Side-chain swaps in a nanobody against a Bacteroidaceae flavin reductase family protein

The nanobody covers a mixed surface on this flavin reductase family protein: a helical stretch bearing a glutamate and a methionine, beside loops carrying tryptophans and basic residues. All structures and binding outcomes here are computed, not measured.

Target: MTKGNLNNLDKSFVQNLSNNWALVTSGASDNYNMMTVNWGGIGFLWNKPVLFIFIRPERYTFEFIEKYDYFSLSFLKDDFSNVHEVCGMQSGRYINKIKETNLNPIITKNGCMLFEESILSVECKKIYSHQMSQMNYENHEFHSMIKDKGSDHKMYIAEIIDIWVND

Starting nanobody: QVQLQESGGGLVEAGGSLRLSCLGSGLISSILFTGWFRQAPGKEREFVASISRDGSYTNYADSVKGRFTISRDNAKNTVYLQMSSLKPEDTAVYYCAGLLPDDDLVWGQGTQVTVSS

Here is the predicted structure of the unmutated complex.
């Protein structure tokens, strides 16, 4: 992978995330985990480019994202249905996702985990987090999204440190 | 709202066959993957098989490869698990699960499969 820039985060980001999904990856080179996501966004806060993600406290990846300062958001090349099946439907508590997916890790100078199979990866450092709460929904239509599903998501807002691309 | 309903469980002799059905209702086009899990008494729920929304990708646990086939009929909003060469160790409650876009699994209520020796 080679270093990219903010122009790689273009007008198609939301559609790419919602339609093709991505991996959130957190941890160290000897102990990391990932999960499939399709919620998120990019913005400009604190005079910095930021990325925000949403993770339920019940997910194994939550334990990693809470502990480590850096995480990545990776969009994979081609159809990786096997990766998204494993990382979306299964838990790293019970299977070895690294072995089951056969992804090839790359480690940044900050210790952030990326994958060679990615077309685009965003290296992020956490700034702010907030647990979403049913009492904070301004539109009651969305209350049922957390009913009978455990906890609502924790939102993380992170500085975009580097952008990584494959041709 | 998505709901999943399993059917087709029952008692079968070792070496026999059963077909489980998972009928989806509601906004089922939003389900990314549909799968089968099973739970034997005193054990954790384990993965059995999964199929992608368009049917182009399937996955199986090693313990069922070659014996079970997952398939889907999108016109009927149904995912099937064809189980063959059944063994007593296949005895479990079988659950259908669907992966939703908001990183959530929706579960059916389960159907009992009992394989007698």
């Amino acid at each position: 992978m080679t270093k990219g820039n903010l122009n790689n985060l273009d007008k198609s980001f939301v559609q790419n995330l919602s339609n093709n999904w991505a991996l959130v990856t957190s941890g160290a080179s000897d102990n990391y985990n990932m999960m499939t996501v399709n919620w998120g966004g990019i913005g400009f806060l604190w005079n910095k480019p930021v990325l925000f993600i949403f993770i339920r406290p019940e997910r194994y990846t939550f334990e990693f994202i809470e502990k480590y300062d850096y995480f990545s958001l990776s969009f994979l090349k081609d159809d990786f249905s096997n990766v998204h099946e494993v990382c979306g439907m299964q838990s790293g508590r019970y299977i070895n996702k690294i072995k089951e997916t056969n992804l090839n890790p790359i480690i940044t100078k900050n210790g952030c985990m990326l994958f060679e199979e990615s077309i685009l990866s965003v290296e992020c450092k956490k700034i702010y987090s907030h647990q979403m709460s049913q009492m904070n929904y301004e539109n009651h239509e969305f209350h049922s999204m957390i009913k009978d599903k455990g906890s609502d998501h924790k939102m993380y807002i992170a500085e975009i440190i580097d952008i990584w691309v494959n041709d | 709202q998505v709901q999943l309903q399993e059917s087709g469980g029952g008692l079968v002799e070792a070496g026999g066959s059963l077909r489980l059905s998972c009928l989806g209702s509601g906004l089922i086009s939003s389900i990314l993957f549909t799968g089968w899990f099973r739970q034997a008494p005193g054990k954790e729920r384990e993965f059995v098989a999964s199929i992608s929304r368009d049917g182009s990708y399937t996955n199986y646990a090693d313990s069922v490869k070659g014996r079970f086939t997952i398939s889907r009929d999108n016109a009927k909003n149904t995912v099937y698990l064809q189980m063959s060469s059944l063994k007593p160790e296949d005895t479990a409650v079988y659950y259908c699960a669907g992966l939703l876009p908001d990183d959530d699994l929706v579960w059916g209520q389960g159907t009992q499969v009992t394989v007698s020796s």

Numbering is sequential along each chain, not an antibody scheme. Every swap is in the binder, and each trial is compared with the working design, the best so far.

1. Is the Y57H+A97P variant predicted to bind more or less tightly than the starting design? Result: Less tightly. Binder Tyr57, in CDR2, lies against target Ser81, Asn82 and Glu85, while Ala97, at the base of CDR3, grazes target Met89. The variant has no reliable pose. Histidine offers a smaller ring and proline may distort the backbone, so either could be responsible.

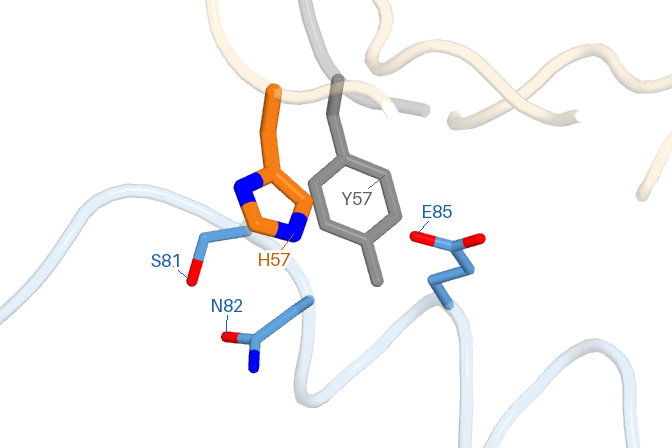
Y57H beside target Ser81, Asn82 and Glu85, with the old side chain gray, the new one orange and target residues blue. Here and below, any dashes link polar atoms that lie close in one sampled model; the text follows the consensus of the predictions, so the two can differ.

2. Does L32F+P101Y damage predicted binding? Result: It doesn't; binding holds about steady, and the working design stays. In CDR1, Phe32 rests on target Trp21 as leucine did. In CDR3, Tyr101 trades proline's backbone hydrogen bond with target Asn38 for packing against Trp39.

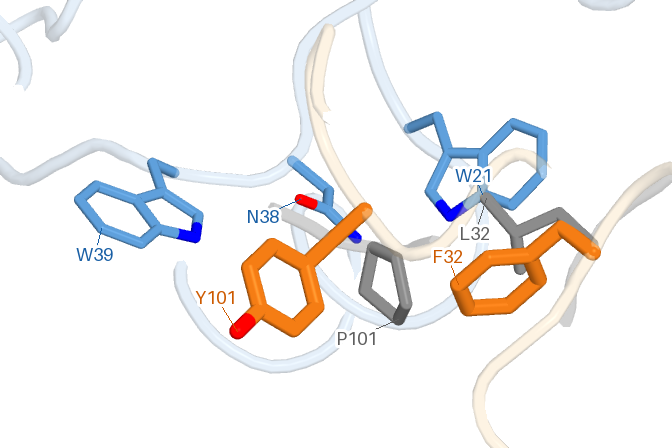
L32F and P101Y with target Trp21, Asn38 and Trp39.

3. For predicted binding, is L32K+D102Q an upgrade or a downgrade? Result: An upgrade, and both swaps are carried forward. Binder Lys32 keeps the contact with target Trp21 and adds a hydrogen bond to the Asn19 backbone. In CDR3, Gln102 gives up aspartate's salt bridge to target Lys149 but packs more widely and bonds to the backbone of Trp39 and Phe54. These gains may outweigh the lost salt bridges, including binder Asp103's to target Arg59.

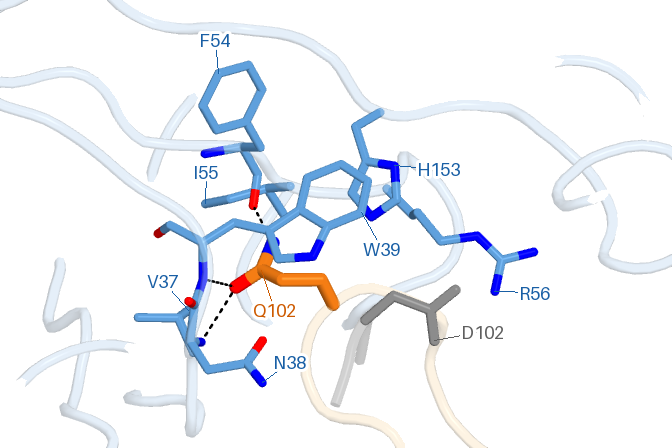
D102Q among target Val37, Asn38, Trp39, Phe54, Ile55, Arg56 and His153.

4. Should G35I+Y57K bind more or less tightly than the working design? Result: Far less tightly, the model predicts, and the pose becomes uncertain. Binder Gly35, ending CDR1, only brushes target Met89, yet may have no room for isoleucine. Lys57 could in principle pair with target Glu85, but it removes a ring that packed and hydrogen-bonded there.

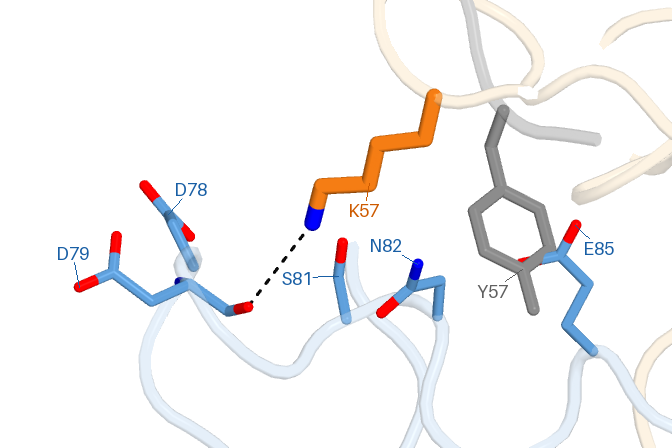
Y57K near target Asp78, Asp79, Ser81, Asn82 and Glu85.

5. Does K32V+G35L harm modelled binding? Result: It does, severely, and no dependable pose emerges. Valine cannot make binder Lys32's side-chain bond to target Asn19. This is also another large loss with bulk at binder position 35, suggesting that glycine belongs there, though neither trial isolates it.

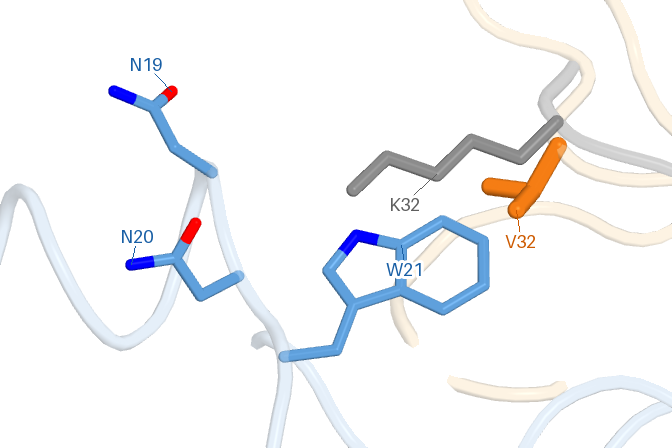
K32V, laid onto the earlier design's pose, with target Asn19, Asn20 and Trp21.

6. Is S30D+K32L a predicted upgrade or downgrade? Result: A downgrade. In CDR1, Ser30 skims target Trp21, whereas Asp30 finds no lasting partner. Binder Leu32 still packs on Trp21 but loses the bond to target Asn19. That fits a useful role for lysine's polar tip, although the added acid may also cost something.

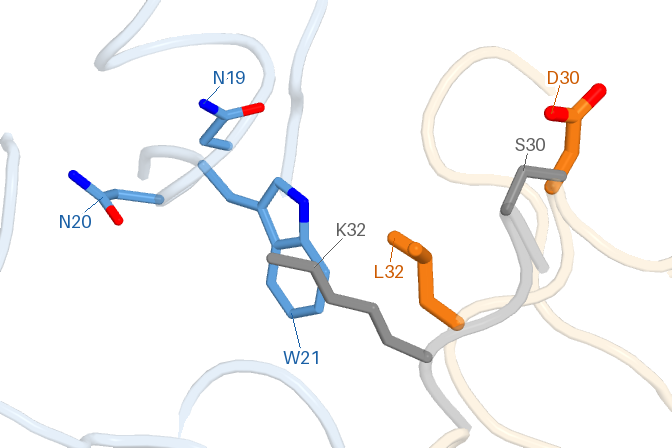
S30D and K32L beside target Asn19, Asn20 and Trp21.

7. Is Y57F+D104G expected to bind more or less tightly? Result: More tightly, and both swaps enter the working design. Binder Phe57 keeps the packing on target Ser81, Asn82 and Glu85 without tyrosine's hydrogen bond. In CDR3, Asp104 was only grazing target Arg56 and Arg59, so little contact is sacrificed. Glycine may let the loop settle, since binder Gln102 gains a backbone bond to target Arg59.

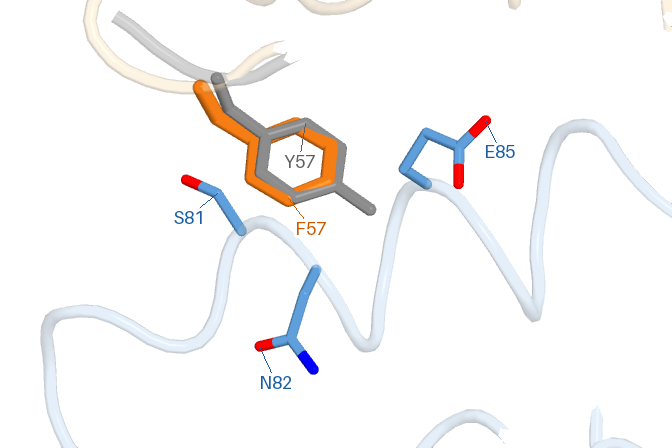
Y57F against target Ser81, Asn82 and Glu85.

8. Does F33Y+L99H weaken predicted binding? Result: It does, greatly. In CDR1, Tyr33 keeps most of phenylalanine's packing and bonds to the backbone of target Ser81, which binder Phe57 stops touching. In CDR3, His99 retains leucine's contacts with target Trp21, Gly88 and Met89 and adds Thr36. The contacts do not explain so large a loss; burying polar groups in a greasy patch might.

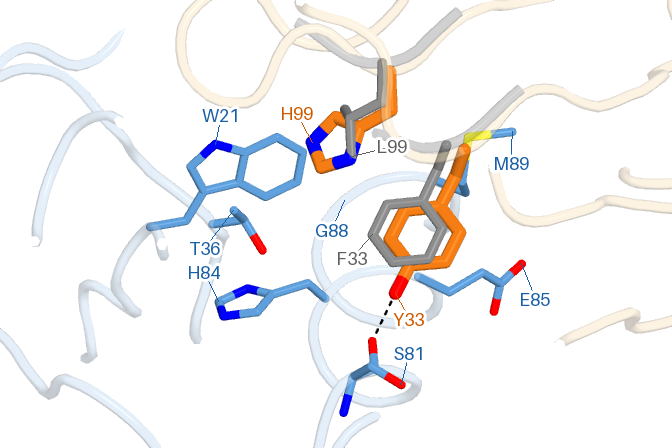
F33Y and L99H with target Trp21, Thr36, Ser81, His84, Glu85, Gly88 and Met89.

9. In the model, is P101G+Q102D an upgrade or a downgrade? Result: Neither; it is a sideways move and is not kept. Binder Gly101 largely gives up proline's packing on target Trp21 and Thr36 through Asn38. Binder Asp102 loses the bond to target Phe54 but still bonds to the backbone of Asn38 and Trp39. New hydrogen bonds from binder Leu100 and Asp103 may compensate.

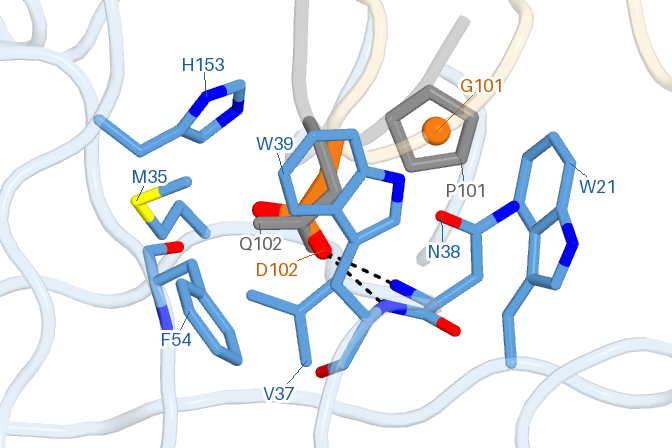
P101G and Q102D with target Trp21, Met35, Val37, Asn38, Trp39, Phe54 and His153.

10. Is F33D+G104H predicted to bind more or less tightly? Result: Less tightly. Binder Phe33 spanned target Trp21, Ser81, His84, Glu85 and Met89; the small, charged Asp33 reaches only Gly88 and Met89. Binder His104 finds target Trp39, Met145 and Ile146, but the pose shifts and binder Ser50 loses target Glu85. The new contacts apparently fail to replace the old.

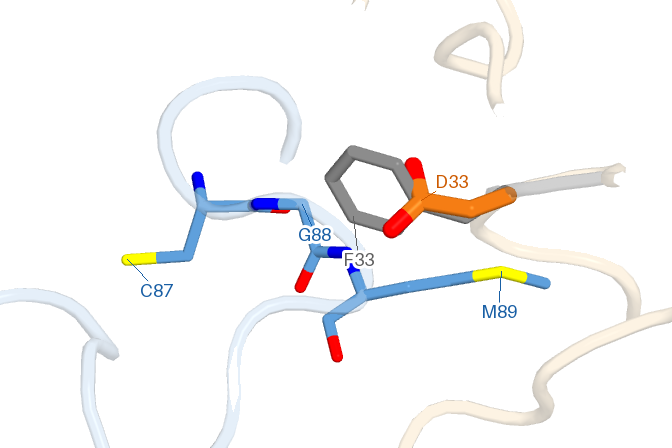
F33D, with the old binder laid onto the new pose, near target Cys87, Gly88 and Met89.

11. Does N59W+L99K damage computed binding? Result: It does, badly, leaving no trustworthy pose. In CDR2, bulky tryptophan replaces Asn59, which hydrogen-bonded to target Glu85. Binder Lys99 brings a charge to where leucine lay against target Trp21, Gly88 and Met89. Either could disrupt the fit.

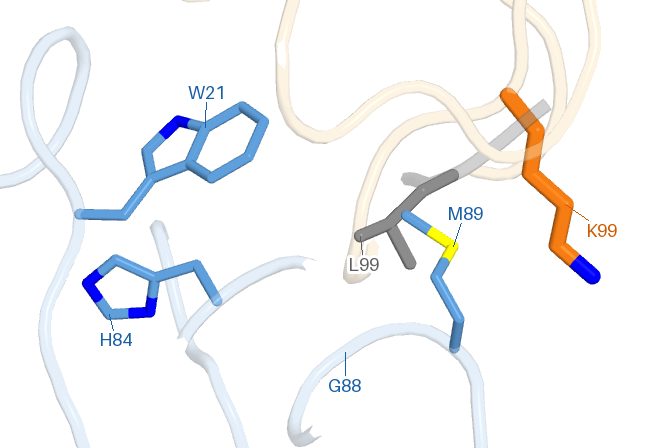
L99K near target Trp21, His84, Gly88 and Met89.

12. For predicted binding, is D103R+L105W an upgrade or a downgrade? Result: A steep downgrade, with no convincing pose. Binder Asp103 had a salt bridge to target Lys149 and a backbone bond to Arg56, so arginine probably meets repulsion. Further along CDR3, tryptophan may be too large for Leu105's place against target Met89.

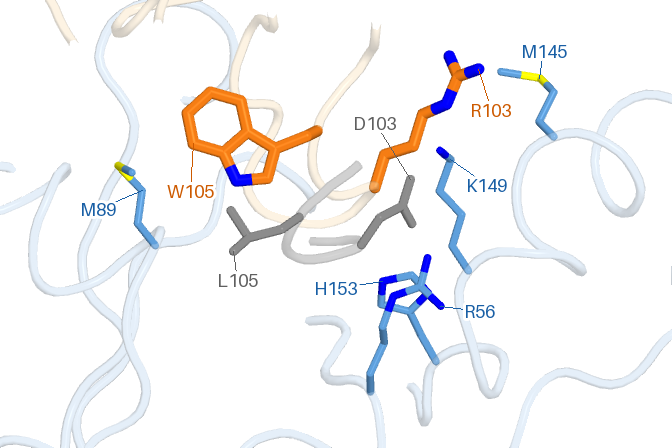
D103R and L105W with target Arg56, Met89, Met145, Lys149 and His153.

13. Is F33Y+P101L modelled as binding more or less tightly? Result: Far less tightly. Binder Tyr33 keeps phenylalanine's packing and again bonds to the target Ser81 backbone. Binder Leu101 touches only target Trp21, and its neighbor Gln102 loses bonds to target Asn38 and Arg59. Both trials with Tyr33 fare very poorly, casting suspicion on its hydroxyl, but the loosened CDR3 could also contribute.

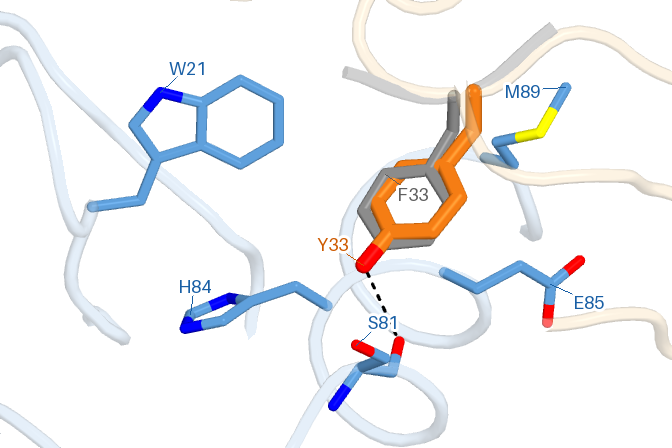
F33Y among target Trp21, Ser81, His84, Glu85 and Met89.

14. Does S50K+F57Y hurt predicted binding? Result: It does. In CDR2, Lys50 replaces serine's hydrogen bond to target Glu85 with a salt bridge, but the pose shifts. Binder Tyr57 packs only on Glu85, binder Asn59 loses its bond to that glutamate, and binder Phe33 leaves target Met89. Lysine may be too long for this spot.

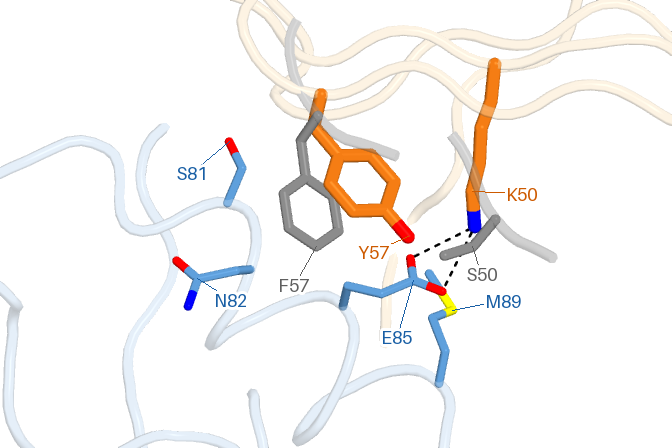
S50K and F57Y with target Ser81, Asn82, Glu85 and Met89.

15. Is F57Y+P101G a predicted upgrade or downgrade? Result: An upgrade, and both swaps are kept. Binder Tyr57 packs on target Asn82 and Glu85 and regains its hydrogen bond to the latter. Binder Gly101 sheds most of proline's contacts, while Gln102 gains a backbone bond to target Asn38, perhaps through added flexibility. Each swap has appeared earlier without a gain, so the benefit may depend on the combination.

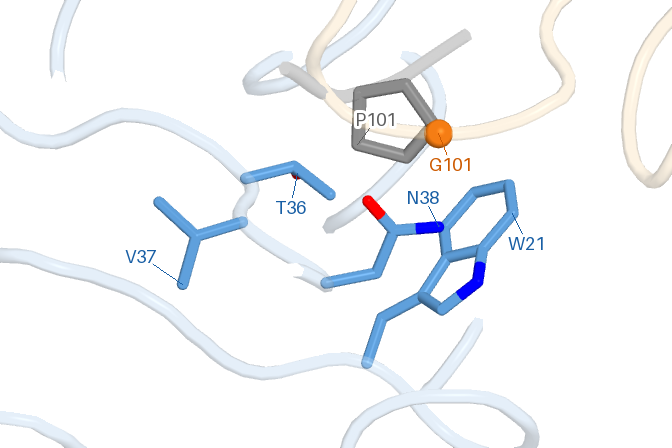
P101G beside target Trp21, Thr36, Val37 and Asn38.

The best design overall comes from trial 15 and carries L32K+P101G+D102Q+D104G, with Tyr57 restored. It is predicted to bind far better than the start, with a confidently modelled interface.

Final nanobody: QVQLQESGGGLVEAGGSLRLSCLGSGLISSIKFTGWFRQAPGKEREFVASISRDGSYTNYADSVKGRFTISRDNAKNTVYLQMSSLKPEDTAVYYCAGLLGQDGLVWGQGTQVTVSS

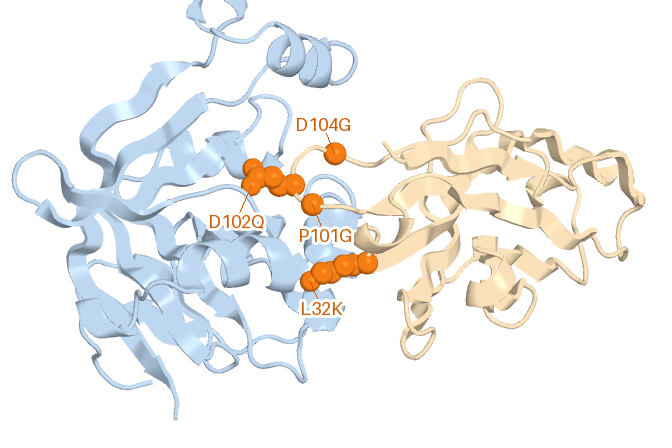
The final complex, with the target pale blue, the binder pale orange and side chains that differ from the start as orange spheres.

What does this target want? Since the swaps come in pairs, single-position preferences remain inferences. The predictions favor small polar groups around target Glu85, from binder Ser50 and Asn59, with phenylalanine or tyrosine alongside at 57. They favor nonpolar packing on target Met89 from binder Phe33, Leu99 and Leu105, and a lysine at 32 that lies on target Trp21 while reaching the Asn19 backbone.

In CDR3, the favored arrangement has Gln102 bonding to the target backbone at Asn38, Trp39 and Phe54, though aspartate holds level when paired with Gly101. An acid at binder position 103 faces target Arg56 and Lys149, and glycines at 101 and 104 may help the loop fit. The predictions argue against bulk at binder positions 35, 50, 59 and 105, polar or charged replacements at 33 and 99, a positive charge at 103, and proline at 97.